# Minibinder substitutions against a cytochrome c oxidase subunit

The target was a cytochrome c oxidase subunit from Theria.

Target sequence: LLESAMSNYSTPPFDPRFPNQNQTRNCYQNFLDFHRCTKIMKRRGKDSSPCDYYRKVYHSLCPLSWVQRWTDQIREGTFPGKI

Starting binder, the first reference: GIEEAVRIILEAARRNPQARRNIEFLFENEPEMSYHELVEKAANIALLYMPPGSPAARRLRELIEEIRKIRREVQEFLRRRRNQ

The predicted pose of the binder on its target:
Amino acid sequence: LLESAMSNYSTPPFDPRFPNQNQTRNCYQNFLDFHRCTKIMKRRGKDSSPCDYYRKVYHSLCPLSWVQRWTDQIREGTFPGKI
Amino acid sequence: GIEEAVRIILEAARRNPQARRNIEFLFENEPEMSYHELVEKAANIALLYMPPGSPAARRLRELIEEIRKIRREVQEFLRRRRNQ
């Protein structure tokens, strides 16, 4: 059930039946930005607290089930987005 | 912040099996809610089972308001992007 809900959102599609598509696009982009930010900070040997804004945004916008799936995919090396 | 709210909610759930069951049901049956929405709703459930006026209950109410503020800020951010 969780995985089937997530399978349609590897990239955020526009769907006119659901007018909250701006939230979907912003959910995904902020998830990416958080993980890109933390990767850069780790590479620079810096604290990742400047990335916290991206996390707050996607924690506010993304269904938790999507975040869990994407996080698992990152850990497994199967996440389709460029990080 | 939100980590403190989660700790208070989990302690309430540990102490009261009905609170735990209600919070688990929320998480299992709302797959489209965001993490912040789920924590806020779980906090309101936990408050029903906490001693009224306790320091933990008062602190949890403050933390709910912080979560609501974050949600308002994100919605304002989205509104500004639509107007650009």

All structures and binding outcomes described here came from computation, not from experiment.

## M33Y+H36S+R81L

Binder M33 and H36 made backbone hydrogen bonds with target L64 and H59, respectively. H36 also lay against target K56, H59 and S60, while R81 hydrogen-bonded to target N26. The predicted effect was negative. The mutant could not be placed reliably, leaving the cause open.

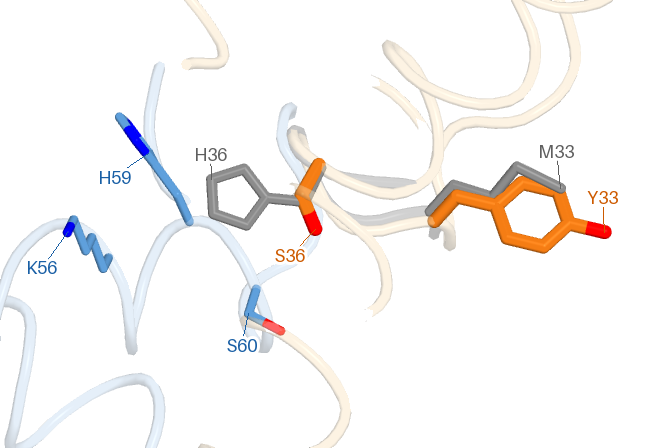
H36S and M33Y are overlaid on the reference pose near target K56, H59 and S60, with old side chains gray, new ones orange and target residues blue. These views use one predicted model apiece and draw its polar contacts as dashes; a bond that most other predictions lack is treated as absent in the text.

## H36S+V74M+R81L

H36S and R81L recurred alongside a substitution at V74, which rested on target V57, S60 and L61 from the binder's fourth helix. This mutant was expected to reduce affinity. Its binding mode was uncertain, though losing the histidine's packing and the arginine's hydrogen bond may have contributed.

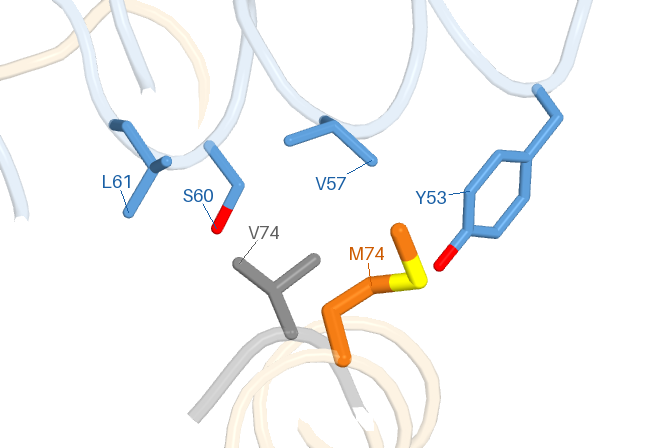
V74M is overlaid near target Y53, V57, S60 and L61.

## F27H+H36D

F27, in the binder's second helix, touched target L64, and H36, in the third, met target K56, H59 and S60. Replacing both had a negative predicted effect. No dependable pose emerged, but a more polar residue plausibly suited the target leucine less well.

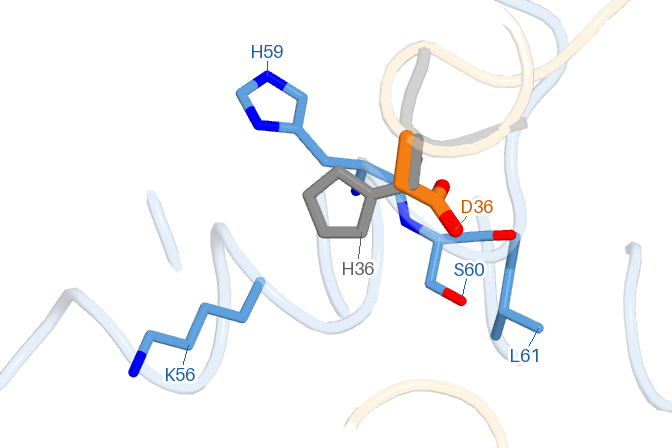
H36D is overlaid near target K56, H59, S60 and L61.

## E32D+Y35H

Binder loop residue E32 grazed target P63. Y35, in the third helix, leaned on target H59 and L64 and shared a backbone hydrogen bond with H59. The pair was expected to reduce affinity. Without a reliable model, weaker hydrophobic packing by H35 remained only a possibility.

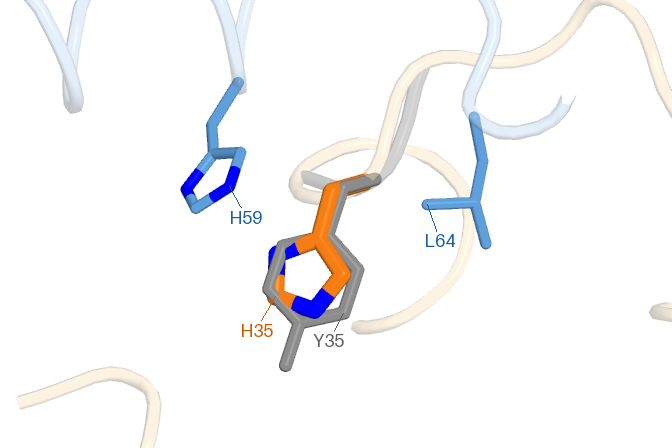
Y35H is overlaid beside target H59 and L64.

## E32F+L78T+R81L

Binder E32 had only its light touch on target P63, whereas L78, in the fourth helix, nestled against target Q23, N26 and L61, and R81 bonded to N26. The predicted effect was negative. The pose was unresolved, but threonine may have been too small and polar to replace leucine.

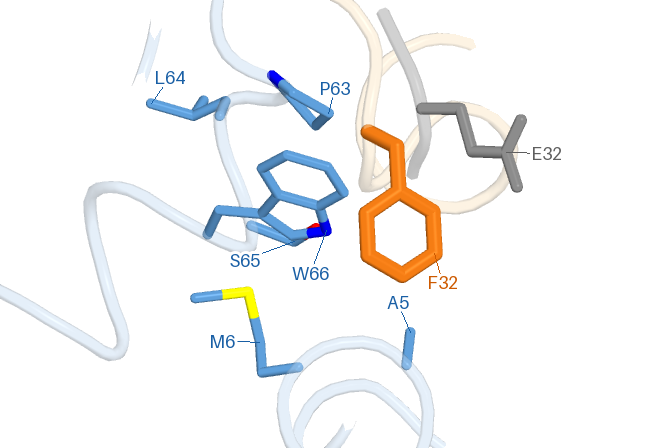
E32F is overlaid near target P63, L64, S65 and W66.

## H36S+V74M+R81M

Binder H36 and V74 both contacted target S60 and its neighbors, and R81 hydrogen-bonded to target N26. Reduced affinity was expected. As with leucine at position 81 in the same background, no trustworthy complex emerged; neither side chain could supply arginine's hydrogen bond.

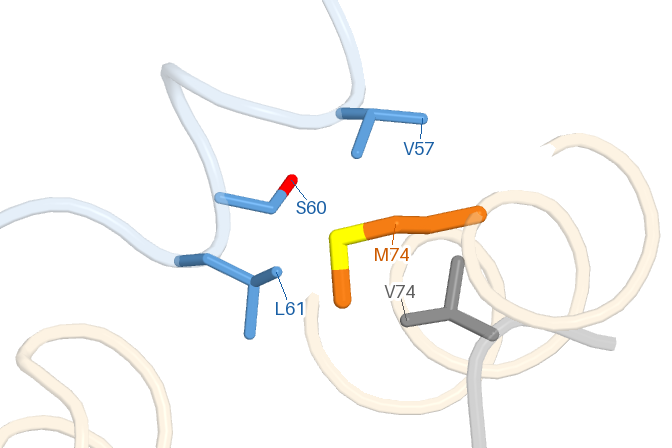
V74M is shown with target V57, S60 and L61.

## Y35L+F77Y+L78A

Binder Y35 lay on target H59 and L64, F77 in the fourth helix brushed target Y53, and L78 covered target Q23, N26 and L61. Together the substitutions had a negative predicted effect. The new contacts were uncertain, although alanine would have removed much of the packing at position 78.

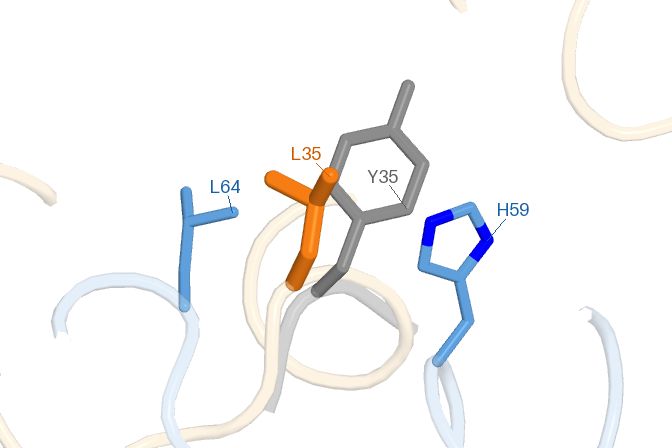
Y35L is overlaid beside target H59 and L64.

## Y35V+F77D+R81P

This mutant altered binder Y35 beside target H59 and L64, F77 near target Y53, and R81 at target N26. It was expected to reduce affinity. No pose was convincing; proline, lacking a backbone amide hydrogen, may have disturbed the end of the fourth helix.

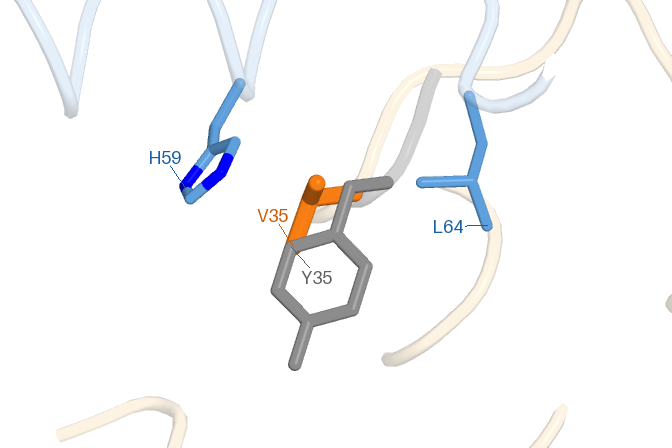
Y35V is overlaid beside target H59 and L64.

## I9V+E32L

I9, in the binder's first helix, had no consistent target contact, and E32 only skimmed target P63. The predicted effect was positive, and the mutant became the reference. V9 stayed out of the interface, while L32 settled against target R17, P63 and W66. Leucine probably suited the rings and the arginine's aliphatic stem better than glutamate did, though neither substitution was tried alone.

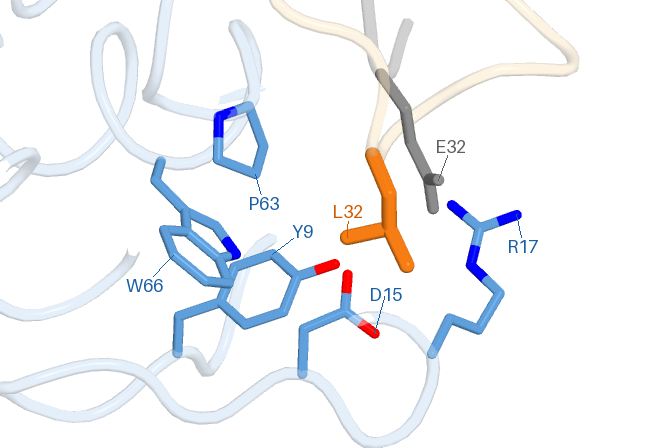
E32L is shown with target Y9, D15, R17, P63 and W66.

## H36W+V74F

Larger aromatics replaced binder H36, which met target K56, H59 and S60, and V74, which met target V57, S60 and L61. The predicted effect was strongly negative. Crowding around target S60 was a plausible cause, but the mutant could not be positioned with confidence.

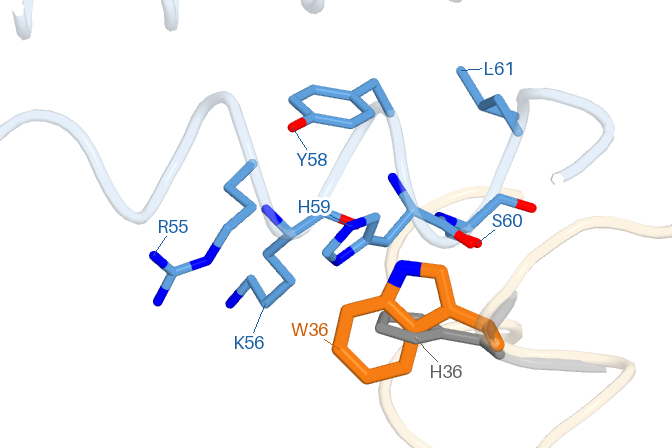
H36W is overlaid near target K56, H59, S60 and L61.

## S34H+L78H

Binder loop residue S34 touched target S60 and hydrogen-bonded to its backbone. L78 contacted target Q23, N26 and L61, with a backbone bond to target N22. The two histidines were expected to reduce affinity greatly. The pose was uncertain; imidazole may have fitted neither the serine's tight site nor the leucine's packing role.

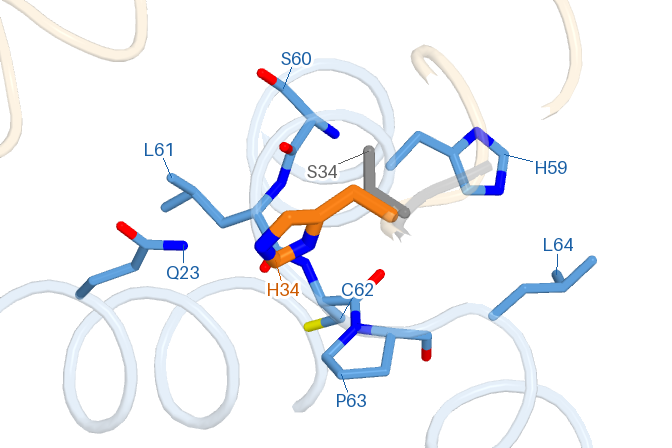
S34H is overlaid near target Q23 and the stretch from H59 to L64.

## Y35F+I70N+R82H

Binder Y35 adjoined target H59 and L64, I70 in the fourth helix rested on target K56, and R82 in the tail grazed target N22. A large negative effect was predicted. No reliable structure showed why, though asparagine may have weakened packing along the target lysine.

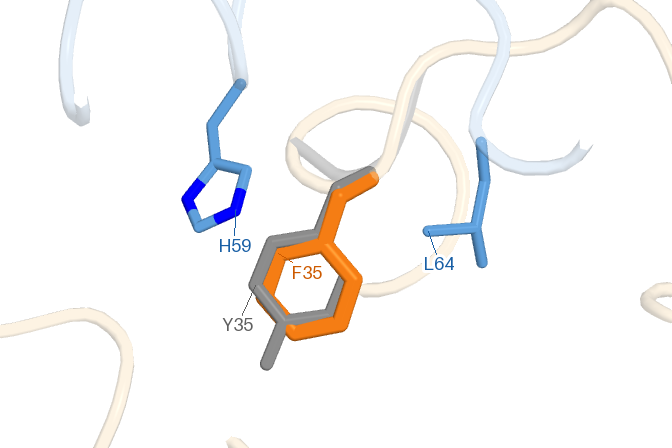
Y35F is overlaid beside target H59 and L64.

## Y35L+N44Y+F77Y

Binder Y35 sat against target H59 and L64, while neither N44, in the third helix, nor F77 touched the target consistently in this reference. The mutant was expected to enhance affinity greatly and became the reference.

L35 preserved the packing and the backbone bond to target H59, and Y44 made no lasting contact. Y77 lay against target N26 and hydrogen-bonded to both N26 and N30, suggesting that its hydroxyl suited these amides. Y35L and F77Y had earlier fared poorly with L78A, which hinted that L78 mattered, although the backgrounds also differed elsewhere.

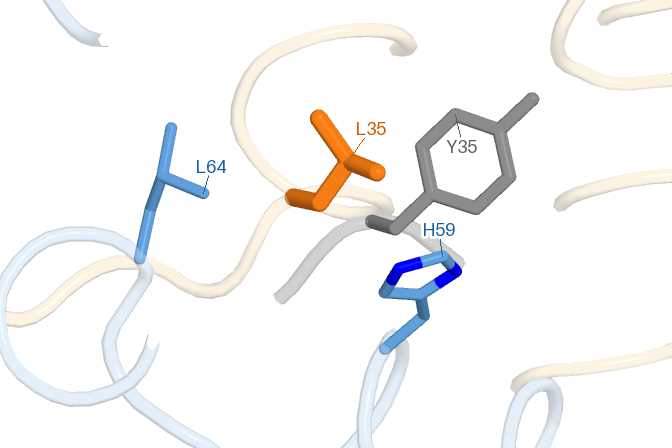
Y35L is shown with target H59 and L64.

## A12V+Q18R+E30H

Binder A12 in the first helix, Q18 in the second and E30 in the following loop all lacked stable target contacts. The predicted effect was strongly negative. The mutant had no dependable pose, and the contacts did not explain the result.

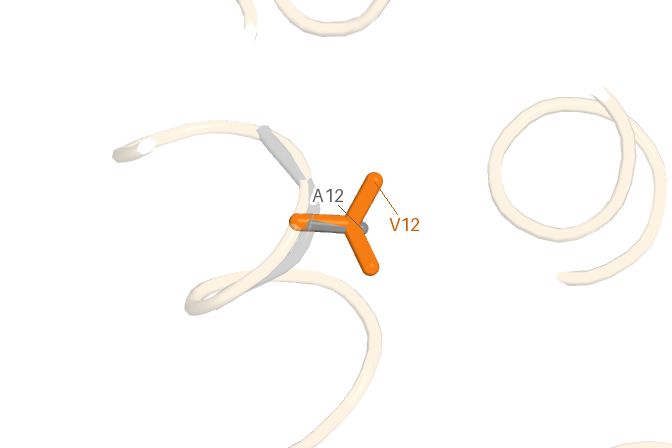
A12V is overlaid on the reference pose, with no target residue close enough to draw.

## E28Q+P31G+Y77F

Binder E28, in the second helix, had no regular target partner. The backbone of loop residue P31 bonded to target S65, and Y77 bonded to target N26 and N30. Sharply reduced affinity was expected. The pose was unresolved, but loss of the tyrosine hydroxyl and a loop loosened by glycine were both plausible causes.

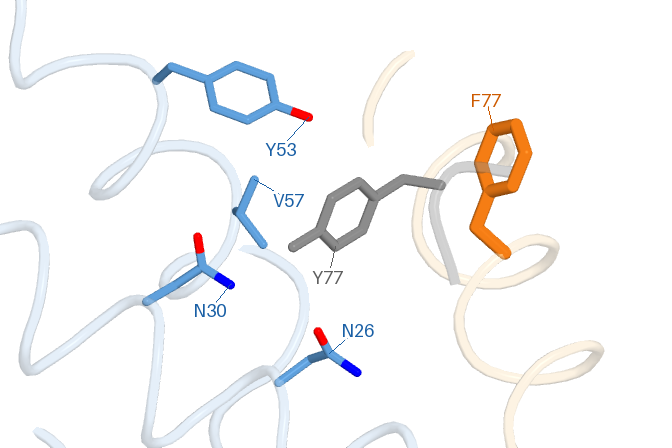
Y77F is overlaid near target N26, N30, Y53 and V57.

## I2V+E30H+V74A

Binder I2, in the first helix, and E30 made no persistent target contacts, while V74 pressed on target V57, S60 and L61. With a positive predicted effect, this mutant became the reference.

V2 and H30 stayed off the target, and A74 only brushed target S60 and L61. Binder Y77 gained packing on target V57 but lost its hydrogen bond to N26. Binder H36 gained a hydrogen bond to target S60, and L32 regained contact with target R17. Alanine may have let its neighbors settle closer, consistent with the poor results of mutants carrying methionine or phenylalanine there, but its contribution was not isolated.

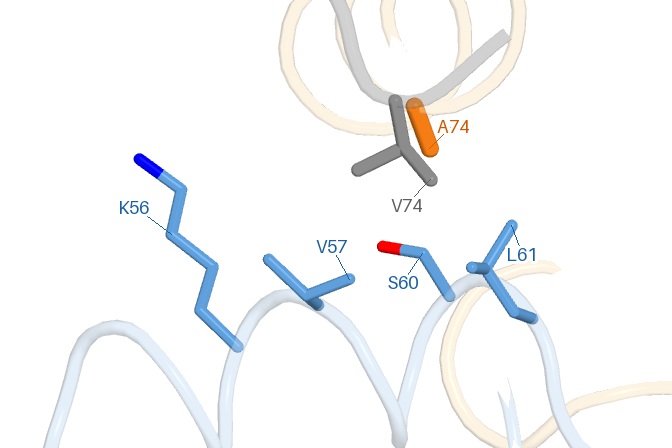
V74A is shown with target K56, V57, S60 and L61.

## P31N+Y77S+R81S

Binder P31 bonded through its backbone to target S65. Y77 covered target N26, V57 and L61 and bonded to N30, while R81 lay along target N26, bonded to it and made a backbone bond to target R25. The substitutions were expected to reduce affinity substantially.

Binder N31 and S81 kept the bonds to target S65 and N26, respectively, but S81 lost the arginine's other contacts and S77 merely grazed target Y53. The serines were probably too short to cover this surface, and new packing of binder H30 on target S65 and A74 on target L61 did not compensate.

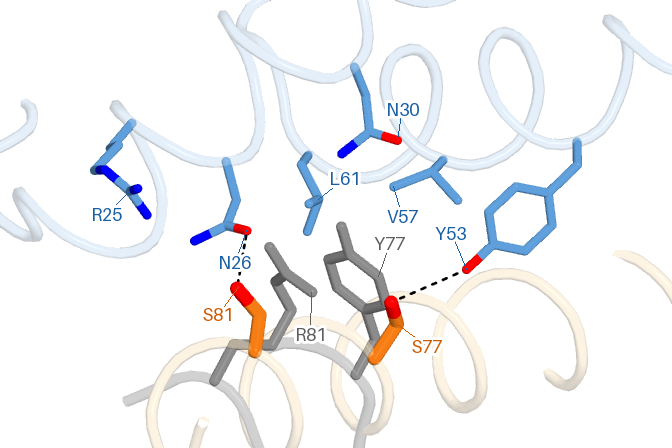
Y77S and R81S are shown with target R25, N26, N30, Y53, V57 and L61.

## L78Y+R82Q

Binder L78 fitted against target Q23, N26 and L61 and made a backbone bond to target N22, which R82 touched lightly. The predicted effect was strongly negative. Tyrosine may have been too bulky for the site, though no reliable pose confirmed this.

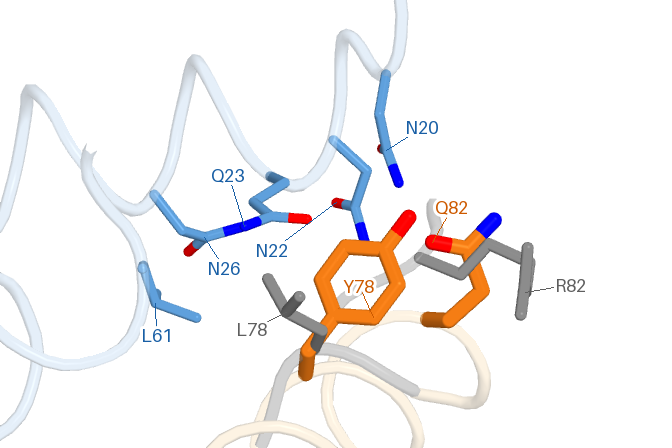
L78Y and R82Q are overlaid near target N20, N22, Q23, N26 and L61.

## I2V+I9V+E30H+E32L+Y35L+N44Y+V74A+F77Y

The best design carried these substitutions. Its interface was confidently modelled, and its predicted binding was far better than that of the starting binder.

Final sequence: GVEEAVRIVLEAARRNPQARRNIEFLFENHPLMSLHELVEKAAYIALLYMPPGSPAARRLRELIEEIRKIRREAQEYLRRRRNQ

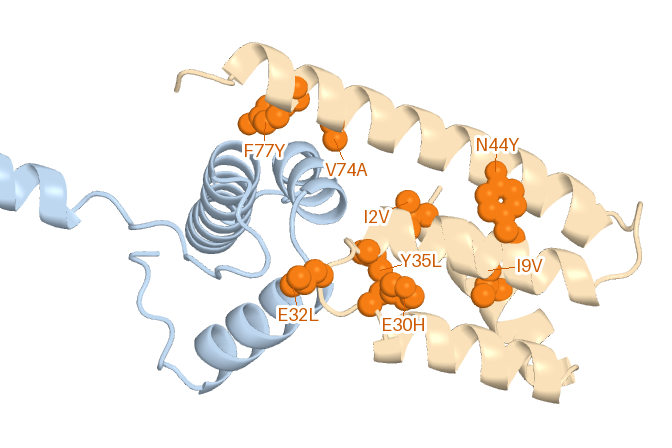
The final complex is shown with the target pale blue, the binder pale orange and side chains differing from the start as orange spheres.

Along the binder's central loop and flanking helices, the predictions favored leucine at 32 against target R17, F18 and P63, and hydrophobic F27, L35 and L38 around target L64. Small, polar S34 and the H36 ring engaged target S60, while the backbones of binder residues 31, 33, 35 and 36 bonded to target S65, L64 and H59.

On the fourth helix, they favored I70 against target K56, a small residue at 74, tyrosine at 77 reaching target N30, leucine at 78 on target Q23, N26 and L61, and a long hydrogen-bond donor at 81 for target N26.

The predictions disfavored mutants that replaced H36, L78 or R81, enlarged positions 34 or 74, or removed the hydroxyl at 77. Because substitutions always came in groups, these single-position preferences remained inferences.